# Mutations in a minibinder against a fungal peptidase A2 protein

The target was a peptidase A2 domain-containing protein from Pleosporales.

Target sequence: MKCLIDTGAQMNILRLSAARAMKILYEVMQHKPGEPPQGVTSANGTHDPFVGTAFNVPIRIGSVTTLTTFRLVANVTRSAILGGPWCACAKITIQYNAIGRVTCKIVSEDGFRNTVFIASNPAPHHPSQTTTDEDEEADSGNE

Starting binder sequence: MAFDVKFKLVEIDGVKYIQIALTPKGGSDGPKRKNFRLESPDISEEEFEKLVEQIRKIIEKSSSLSEIVKALNEFLQ

Modelled complex:
């Protein structure tokens, strides 16, 4: 499952196909009358309305499980975006070293369990080969 | 007990879902219906009716929406 950790995101996003694969229940989005549908607008202008909300979804990384609320969208490329709300719930600590390695520590709600994982492990610098190492991945990783 | 519950099958973009409509019982401020979906498994009609009955029992034992969601997520694992 490919996840992006995005400390700047105001919400957690889960791809609908990933939610189906995880067999999770979601609440159908009720759009308010007279208002445009809420959703995610991509850089190319495509608007994907929220399909619904999945509450209390267990996300496990190592020995830590968080209960996470996601907005569901059909057409995101990542399986999940773990935004600011997840980062706060997980009490994330993000550490950089001199070679750009990013290590994350997350803590369980009760404080007794933690997981340390590598969110990014940069390749040797080749100026023309990579344009994505400097996105929110300084704060993110794959599961 | 705490909710009236209705089930129906819906199909959206070729995917079949069980849609669960929950309406809180009582409420002078007007009950708000909430609709939930989960992908319908590919099972026999007999197994489907059993699944729906199991989901109904979980809902009937719960006193809040958050309890329902938590219990159903555990059941569906």
């Amino acid at each position: 499952m490919k996840c992006l950790i995005d400390t700047g995101a105001q919400m957690n996003i889960l791809r609908l196909s990933a939610a189906r694969a995880m067999k999770i229940l979601y609440e159908v989005m009720q759009h308010k009358p007279g208002e445009p549908p809420q959703g995610v607008t991509s850089a190319n202008g495509t608007h994907d309305p929220f399909v619904g909300t999945a509450f209390n979804v267990p996300i496990r990384i190592g020995s830590v499980t968080t209960l996470t609320t996601f907005r569901l969208v059909a057409n995101v490329t990542r399986s999940a975006i773990l935004g600011g709300p997840w980062c706060a719930c997980a009490k994330i600590t993000i550490q950089y070293n001199a070679i750009g390695r990013v290590t994350c520590k997350i803590v369980s709600e009760d404080g007794f369990r933690n997981t340390v994982f590598i969110a990014s492990n940069p390749a040797p610098h080749h100026p023309s080969q990579t344009t994505t190492d400097e996105d929110e991945e300084a704060d993110s990783g794959n599961e | 007990m705490a909710f009236d519950v209705k089930f129906k099958l819906v199909e959206i973009d070729g995917v079949k879902y069980i849609q669960i409509a929950l309406t809180p019982k009582g409420g002078s401020d007007g009950p708000k219906r909430k609709n939930f979906r989960l992908e319908s498994p590919d099972i026999s009609e007999e197994e489907f009716e059993k699944l729906v009955e199991q989901i109904r029992k979980i809902i009937e034992k719960s006193s809040s929406l958050s309890e329902i969601v938590k219990a159903l997520n555990e059941f569906l694992q």

All structures described here, and every gain, loss or lack of change, were computed rather than measured.

## The strands and the C-terminal end

The first variant changed binder Lys34 to Phe and Leu76 to Ala. Lys34 had formed a salt bridge with target Glu27, while Leu76 only grazed target Lys23. Predicted affinity fell. Phe34 lay against target Leu25, Tyr26 and Glu27, but the binder shifted, its Lys32 took over the salt bridge, and its Asn35 lost a backbone hydrogen bond to target Val28. New hydrogen bonds to target Arg20 apparently did not compensate.

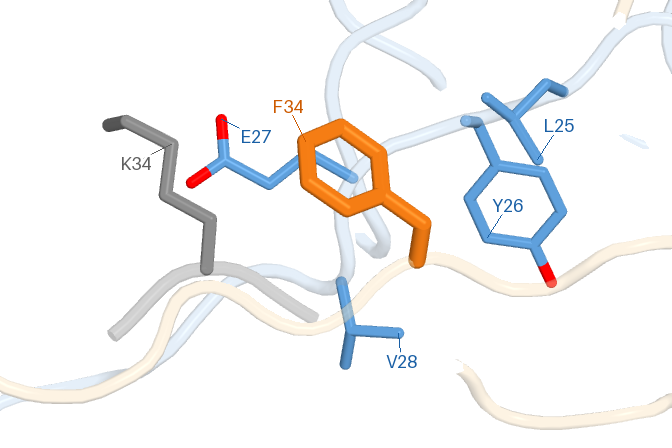
Lys34 to Phe near target Leu25 to Val28, with the old binder laid onto the new pose, the old side chain gray, the new one orange and target residues blue. Dashes in these pictures mark polar contacts in a single prediction; some don't hold up in repeat predictions, and the text doesn't count them.

Returning to the starting design, the next variant combined Tyr17 to Met with Gln77 to Phe. Tyr17 had rested on target Arg20 and Tyr26, and Gln77 had scarcely reached target Met22. The modelled interface deteriorated. Although Phe77 settled against target Met22, Ile24 and Pro58, Met17 made no lasting contact, suggesting that the lost ring mattered more.

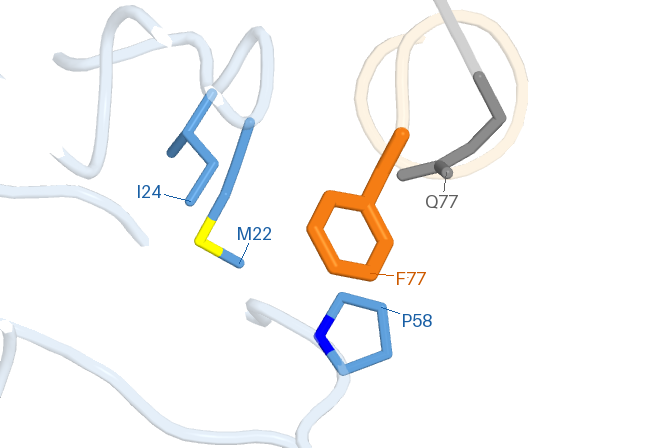
Gln77 to Phe, with target Met22, Ile24 and Pro58.

Binder Tyr17 to Gln was then paired with Ser66 to Asn, at a helix position without stable target contact. Again predicted affinity fell. Asn66 remained uninvolved, and Gln17 merely brushed target Tyr26. Both Tyr17 variants gained a salt bridge from binder Glu39 to target Arg20, which seemingly could not replace a broad aromatic surface.

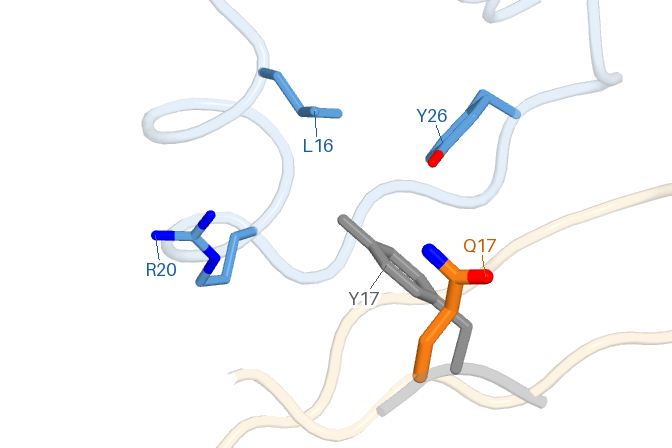
Tyr17 to Gln, with target Leu16, Arg20 and Tyr26.

## The third strand and its neighbours

One variant changed binder Phe36 to Trp, Arg37 to Ile and Leu38 to Gln. Phe36 had covered target Leu25, Tyr26 and Glu27, and Leu38 had touched Leu25. Arg37 had paired its backbone with target Tyr26 and leaned on Tyr26 and Val28. The modelled interface deteriorated severely, leaving no reliable placement of the binder. No single mutation could be blamed.

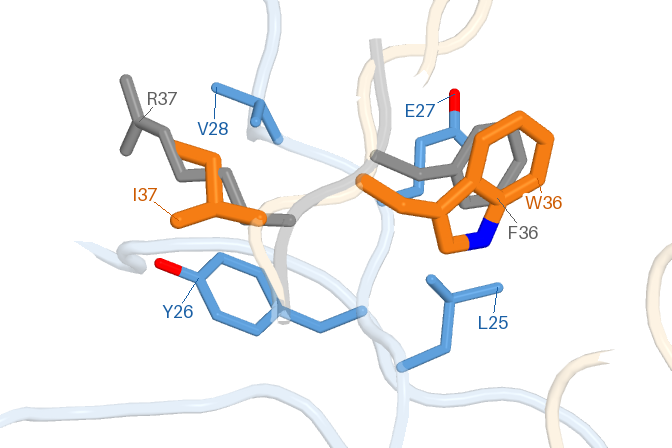
Phe36 to Trp and Arg37 to Ile near target Leu25 to Val28, with the variant laid onto the earlier pose.

Binder Phe36 to Leu accompanied Gln77 to Leu, at the terminus that grazed target Met22. Predicted affinity fell steeply. Leu36 retained contact only with target Glu27, and Leu77 hardly touched Met22 and Pro58. Leucine is hydrophobic but smaller than phenylalanine, and probably could not span the same surface.

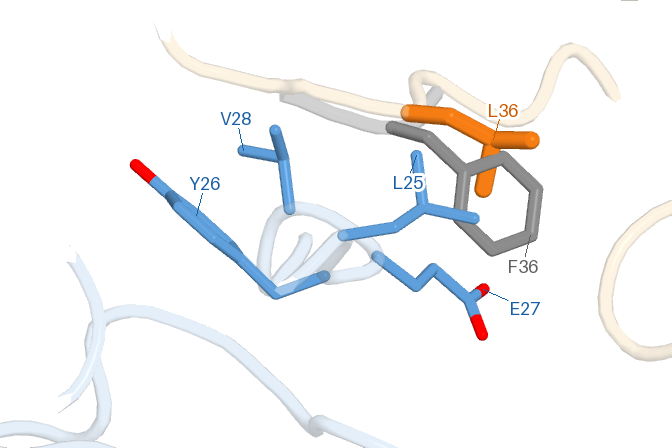
Phe36 to Leu, with target Leu25, Tyr26, Glu27 and Val28.

Binder Val15 and Glu39 both lay against target Arg20, and were mutated together, Val15 to Phe and Glu39 to Lys. A large deterioration followed, and the complex could not be modelled with confidence. The ring may have crowded the arginine, or the positive lysine may have repelled it.

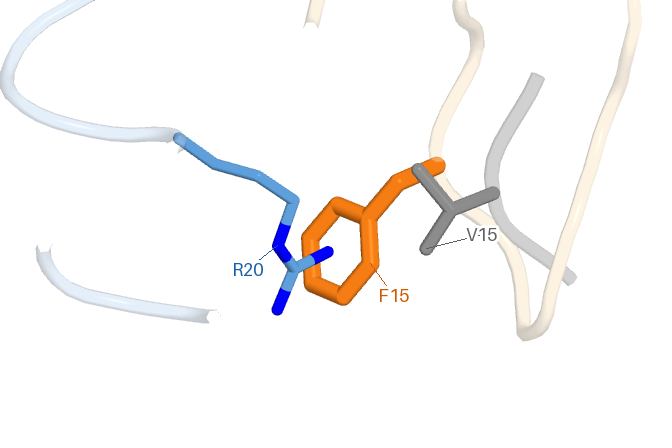
Val15 to Phe near target Arg20, with the variant laid onto the earlier pose.

Another variant changed binder Arg37 to Phe, Glu39 to Asp and Asn73 to Trp. The first two had contacted target Tyr26, Val28 and Arg20, while Asn73 had hydrogen-bonded to the backbone of target Phe55. Predicted affinity fell sharply, and no dependable pose emerged. Two bulky rings in place of polar side chains may have been hard to accommodate.

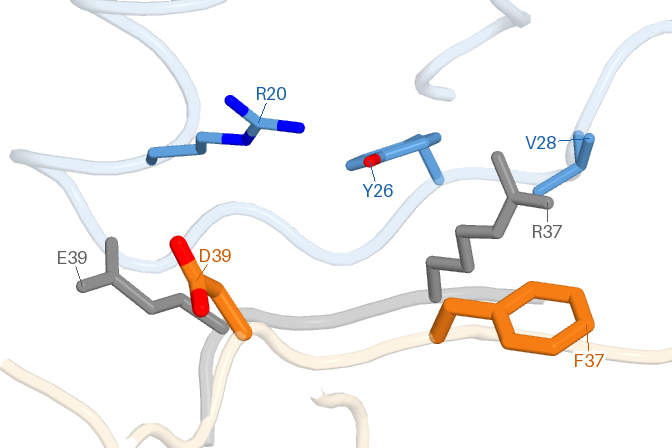
Arg37 to Phe and Glu39 to Asp, with target Arg20, Tyr26 and Val28.

Binder Asn35 to Phe, Phe36 to Tyr and Gln77 to Val came next. Asn35 had paired its backbone with target Val28, beside Phe36 on target Leu25 to Glu27, whereas Gln77 was peripheral. The modelled interface deteriorated greatly, and the binder's position became uncertain. The added ring or hydroxyl might have disturbed the strand pairing.

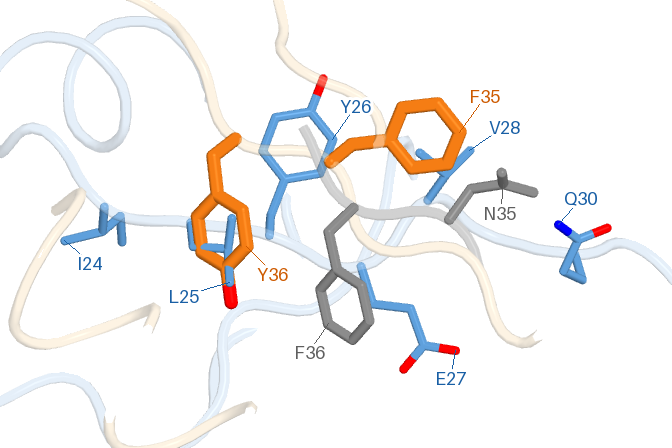
Asn35 to Phe and Phe36 to Tyr near target Ile24 to Val28 and Gln30, with the variant laid onto the earlier pose.

Binder Asp29 to Pro, in a loop with no persistent target contact, was combined with Arg37 to Leu, over target Tyr26 and Val28. Predicted affinity fell heavily, without a trustworthy pose. Leucine may lack the reach of arginine, which can also stack on a tyrosine ring, although proline could have distorted the loop.

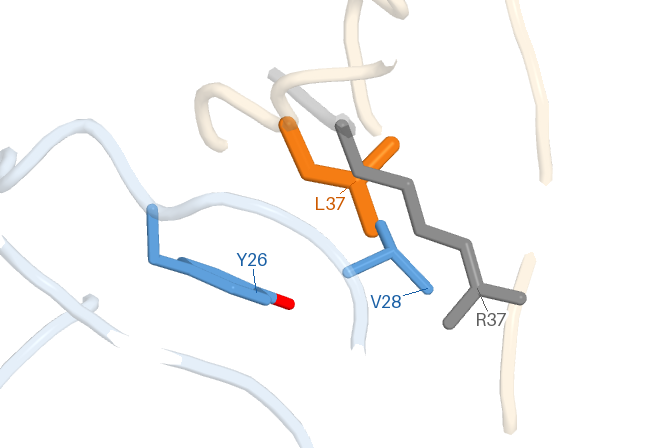
Arg37 to Leu, with target Tyr26 and Val28.

## Around target Arg20 and Phe55

A further variant changed binder Glu39 to Ala and Val69 to Ile, residues that had rested on target Arg20 and Phe55, respectively. The modelled interface improved, and this became the best design so far. Both contacts persisted. Binder Leu38 now met target Lys23, Asn73 added a hydrogen bond to the backbone of target Asn56, and Gln77 reached target Pro58. The larger isoleucine may have seated the helix better, or alanine relieved crowding, but their effects were not separated.

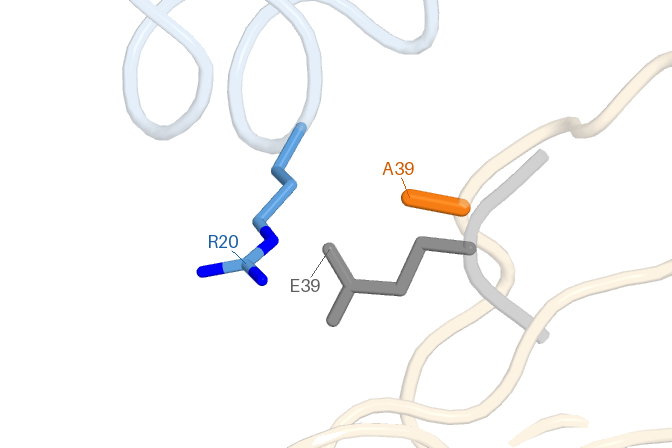
Glu39 to Ala, with target Arg20.

With Ala39 and Ile69 retained, binder Leu38, which touched target Lys23, was changed to Ile, and Ser40, which had no regular partner, to Met. Predicted affinity was essentially unchanged, and neither mutation was kept. Ile38 contacted target Lys23 and Leu25, Met40 remained unengaged, and binder Gln77 left target Pro58. Position 38 appeared to accept either hydrophobic isomer.

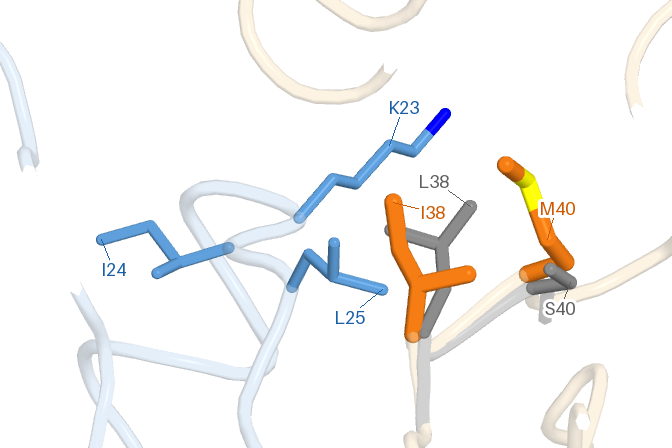
Leu38 to Ile and Ser40 to Met, with target Lys23, Ile24 and Leu25.

Binder Lys34 to Asn and Ala39 to Asp altered the residues facing target Glu27 and Arg20, respectively. The modelled interface deteriorated drastically, yielding no credible pose. Neutral asparagine cannot form the salt bridge to Glu27, and aspartate, though opposite in charge to Arg20, is poorly suited to strands. Either could have contributed.

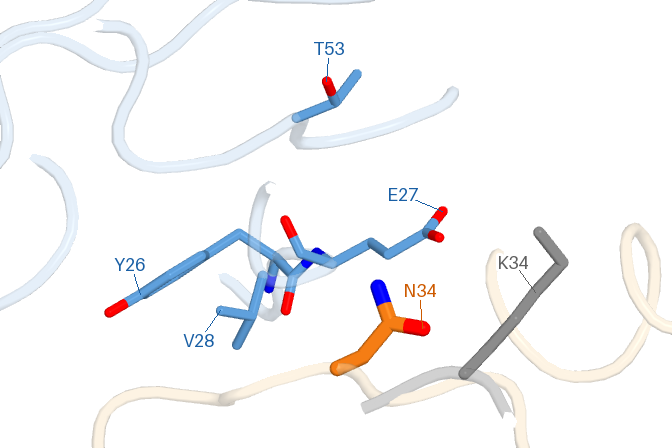
Lys34 to Asn near target Tyr26, Glu27, Val28 and Thr53, with the variant laid onto the earlier pose.

Binder Arg33, in light contact with target Gln30, was mutated to Ala, together with Ala39 to Val beside target Arg20. Predicted affinity fell far below that of the best design so far, and the binder could not be placed reliably. Branched valine may have fitted poorly, but the contacts did not explain so large a loss.

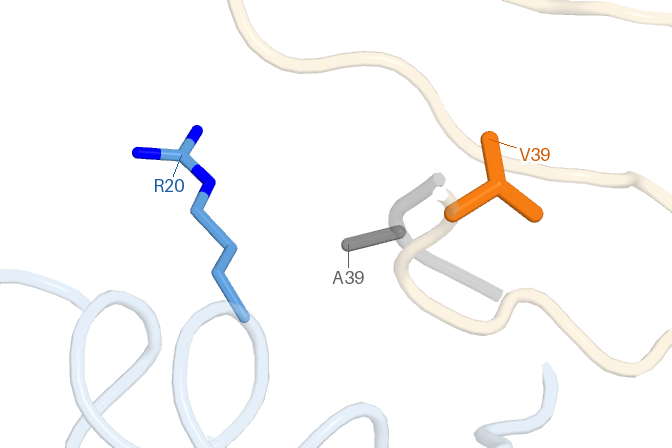
Ala39 to Val near target Arg20, with the variant laid onto the earlier pose.

## The strand pairing and the second helix

The next variant changed binder Met1 to Ser, Lys34 to Arg and Asn35 to His. Met1 had no consistent target contact, Lys34 bridged to target Glu27, and Asn35 paired with and lay against target Val28. Predicted affinity rose, and all three mutations were carried forward. The contacts stayed the same and so offered no clear explanation. Arginine may engage the carboxylate better, or histidine cover more of the valine.

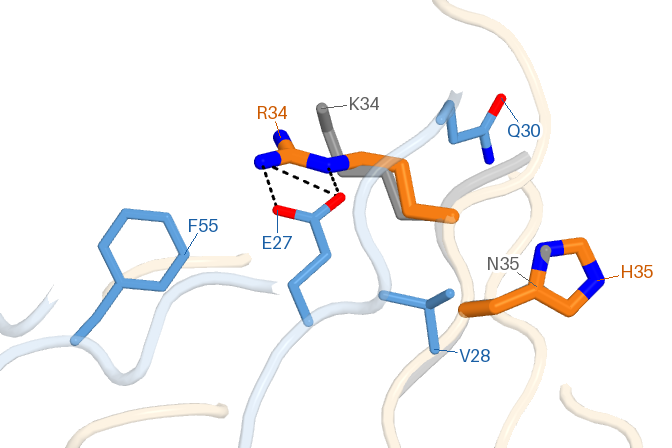
Asn35 to His and Lys34 to Arg, with target Glu27, Val28, Gln30 and Phe55.

On this background, binder Phe36 to Arg and Arg37 to Ile replaced the residues covering target Leu25 to Val28. The modelled interface deteriorated markedly. The strand appeared to slip by one residue: Arg36 assumed the former contacts of Arg37, Ile37 met target Leu25, and Arg33 replaced Arg34 opposite target Glu27. His35 lost its backbone bond to target Val28. The shift hinted that arginine suits the surface over target Tyr26 and Val28.

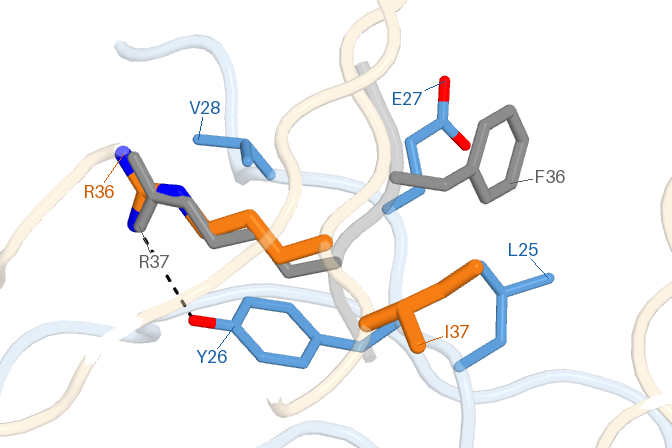
Phe36 to Arg and Arg37 to Ile, with target Leu25, Tyr26, Glu27 and Val28.

In the binder's second helix, Asn73 to Ile was combined with Glu74 to Gln and Leu76 to His. Asn73 had hydrogen-bonded to the backbone of target Phe55 and Asn56 and touched Pro58, Glu74 had no stable partner, and Leu76 skimmed target Leu25. The fall in predicted affinity was large. Ile73 lay against Phe55, His76 grazed target Lys23, and binder Phe36 lost target Tyr26. Isoleucine's side chain cannot form hydrogen bonds, which probably explained part of the loss.

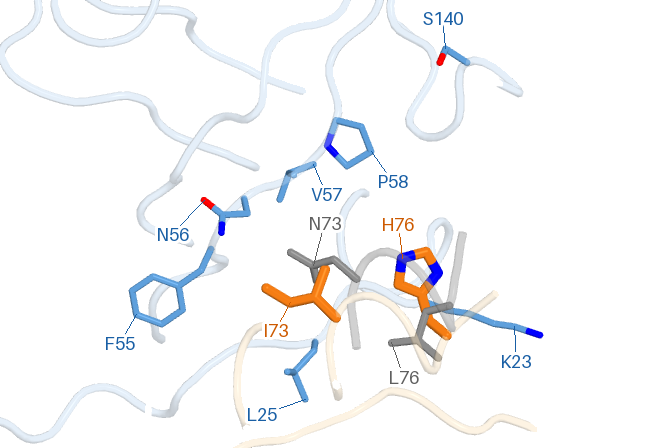
Asn73 to Ile and Leu76 to His, with target Lys23, Leu25, Phe55, Asn56, Val57, Pro58 and Ser140.

Binder Arg37 to Lys, over target Tyr26 and Val28, was paired with Leu72 to Arg, against target Leu25. The modelled interface deteriorated substantially. Both new residues kept their predecessors' contacts, but binder Asn73 lost its bond to target Asn56. A charge against hydrophobic Leu25 was a plausible cause, though lysine also lacks arginine's flat stacking group.

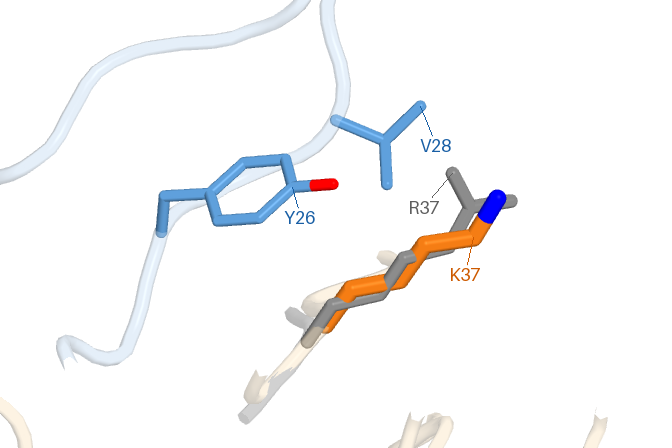
Arg37 to Lys, with target Tyr26 and Val28.

## The interface as a whole

The best design overall carried Met1 to Ser, Lys34 to Arg, Asn35 to His, Glu39 to Ala and Val69 to Ile. Its interface was modelled with confidence, and its predicted affinity was far above that of the starting design.

Final binder sequence: SAFDVKFKLVEIDGVKYIQIALTPKGGSDGPKRRHFRLASPDISEEEFEKLVEQIRKIIEKSSSLSEIIKALNEFLQ

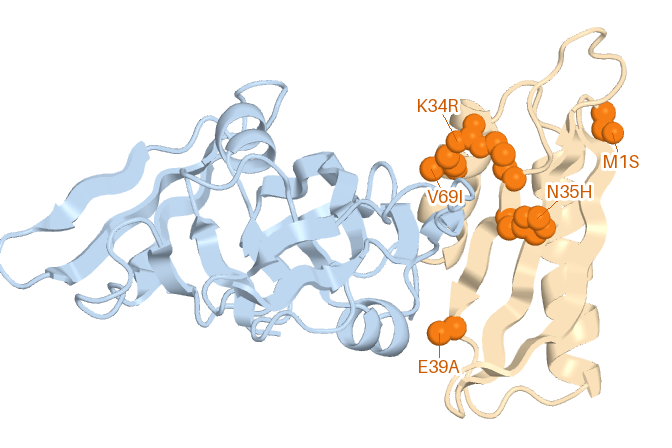
The final complex, with the target pale blue, the binder pale orange and side chains that differ from the start shown as orange spheres.

The predictions favored a binder strand paired through positions 35 and 37 with the backbone of target Val28 and Tyr26. Along it, they favored a positive residue at 34 facing target Glu27, His or Asn at 35, Phe at 36 across target Leu25 to Glu27, Arg at 37, and Leu or Ile at 38. Target Arg20 was best flanked by binder Val15, Tyr17 and Ala39. On the helix, the preferred residues were Ile69 against target Phe55, Leu72 against Leu25, and Asn73 bonded to the backbone of Phe55 and Asn56.

Every variant that replaced binder Tyr17, Phe36, Arg37 or Asn73 fared worse in the models, as did those with an uncharged residue at 34, Lys, Asp or Val at 39, or Arg at 72. These changes are therefore the ones to avoid, although each was tested only alongside other mutations.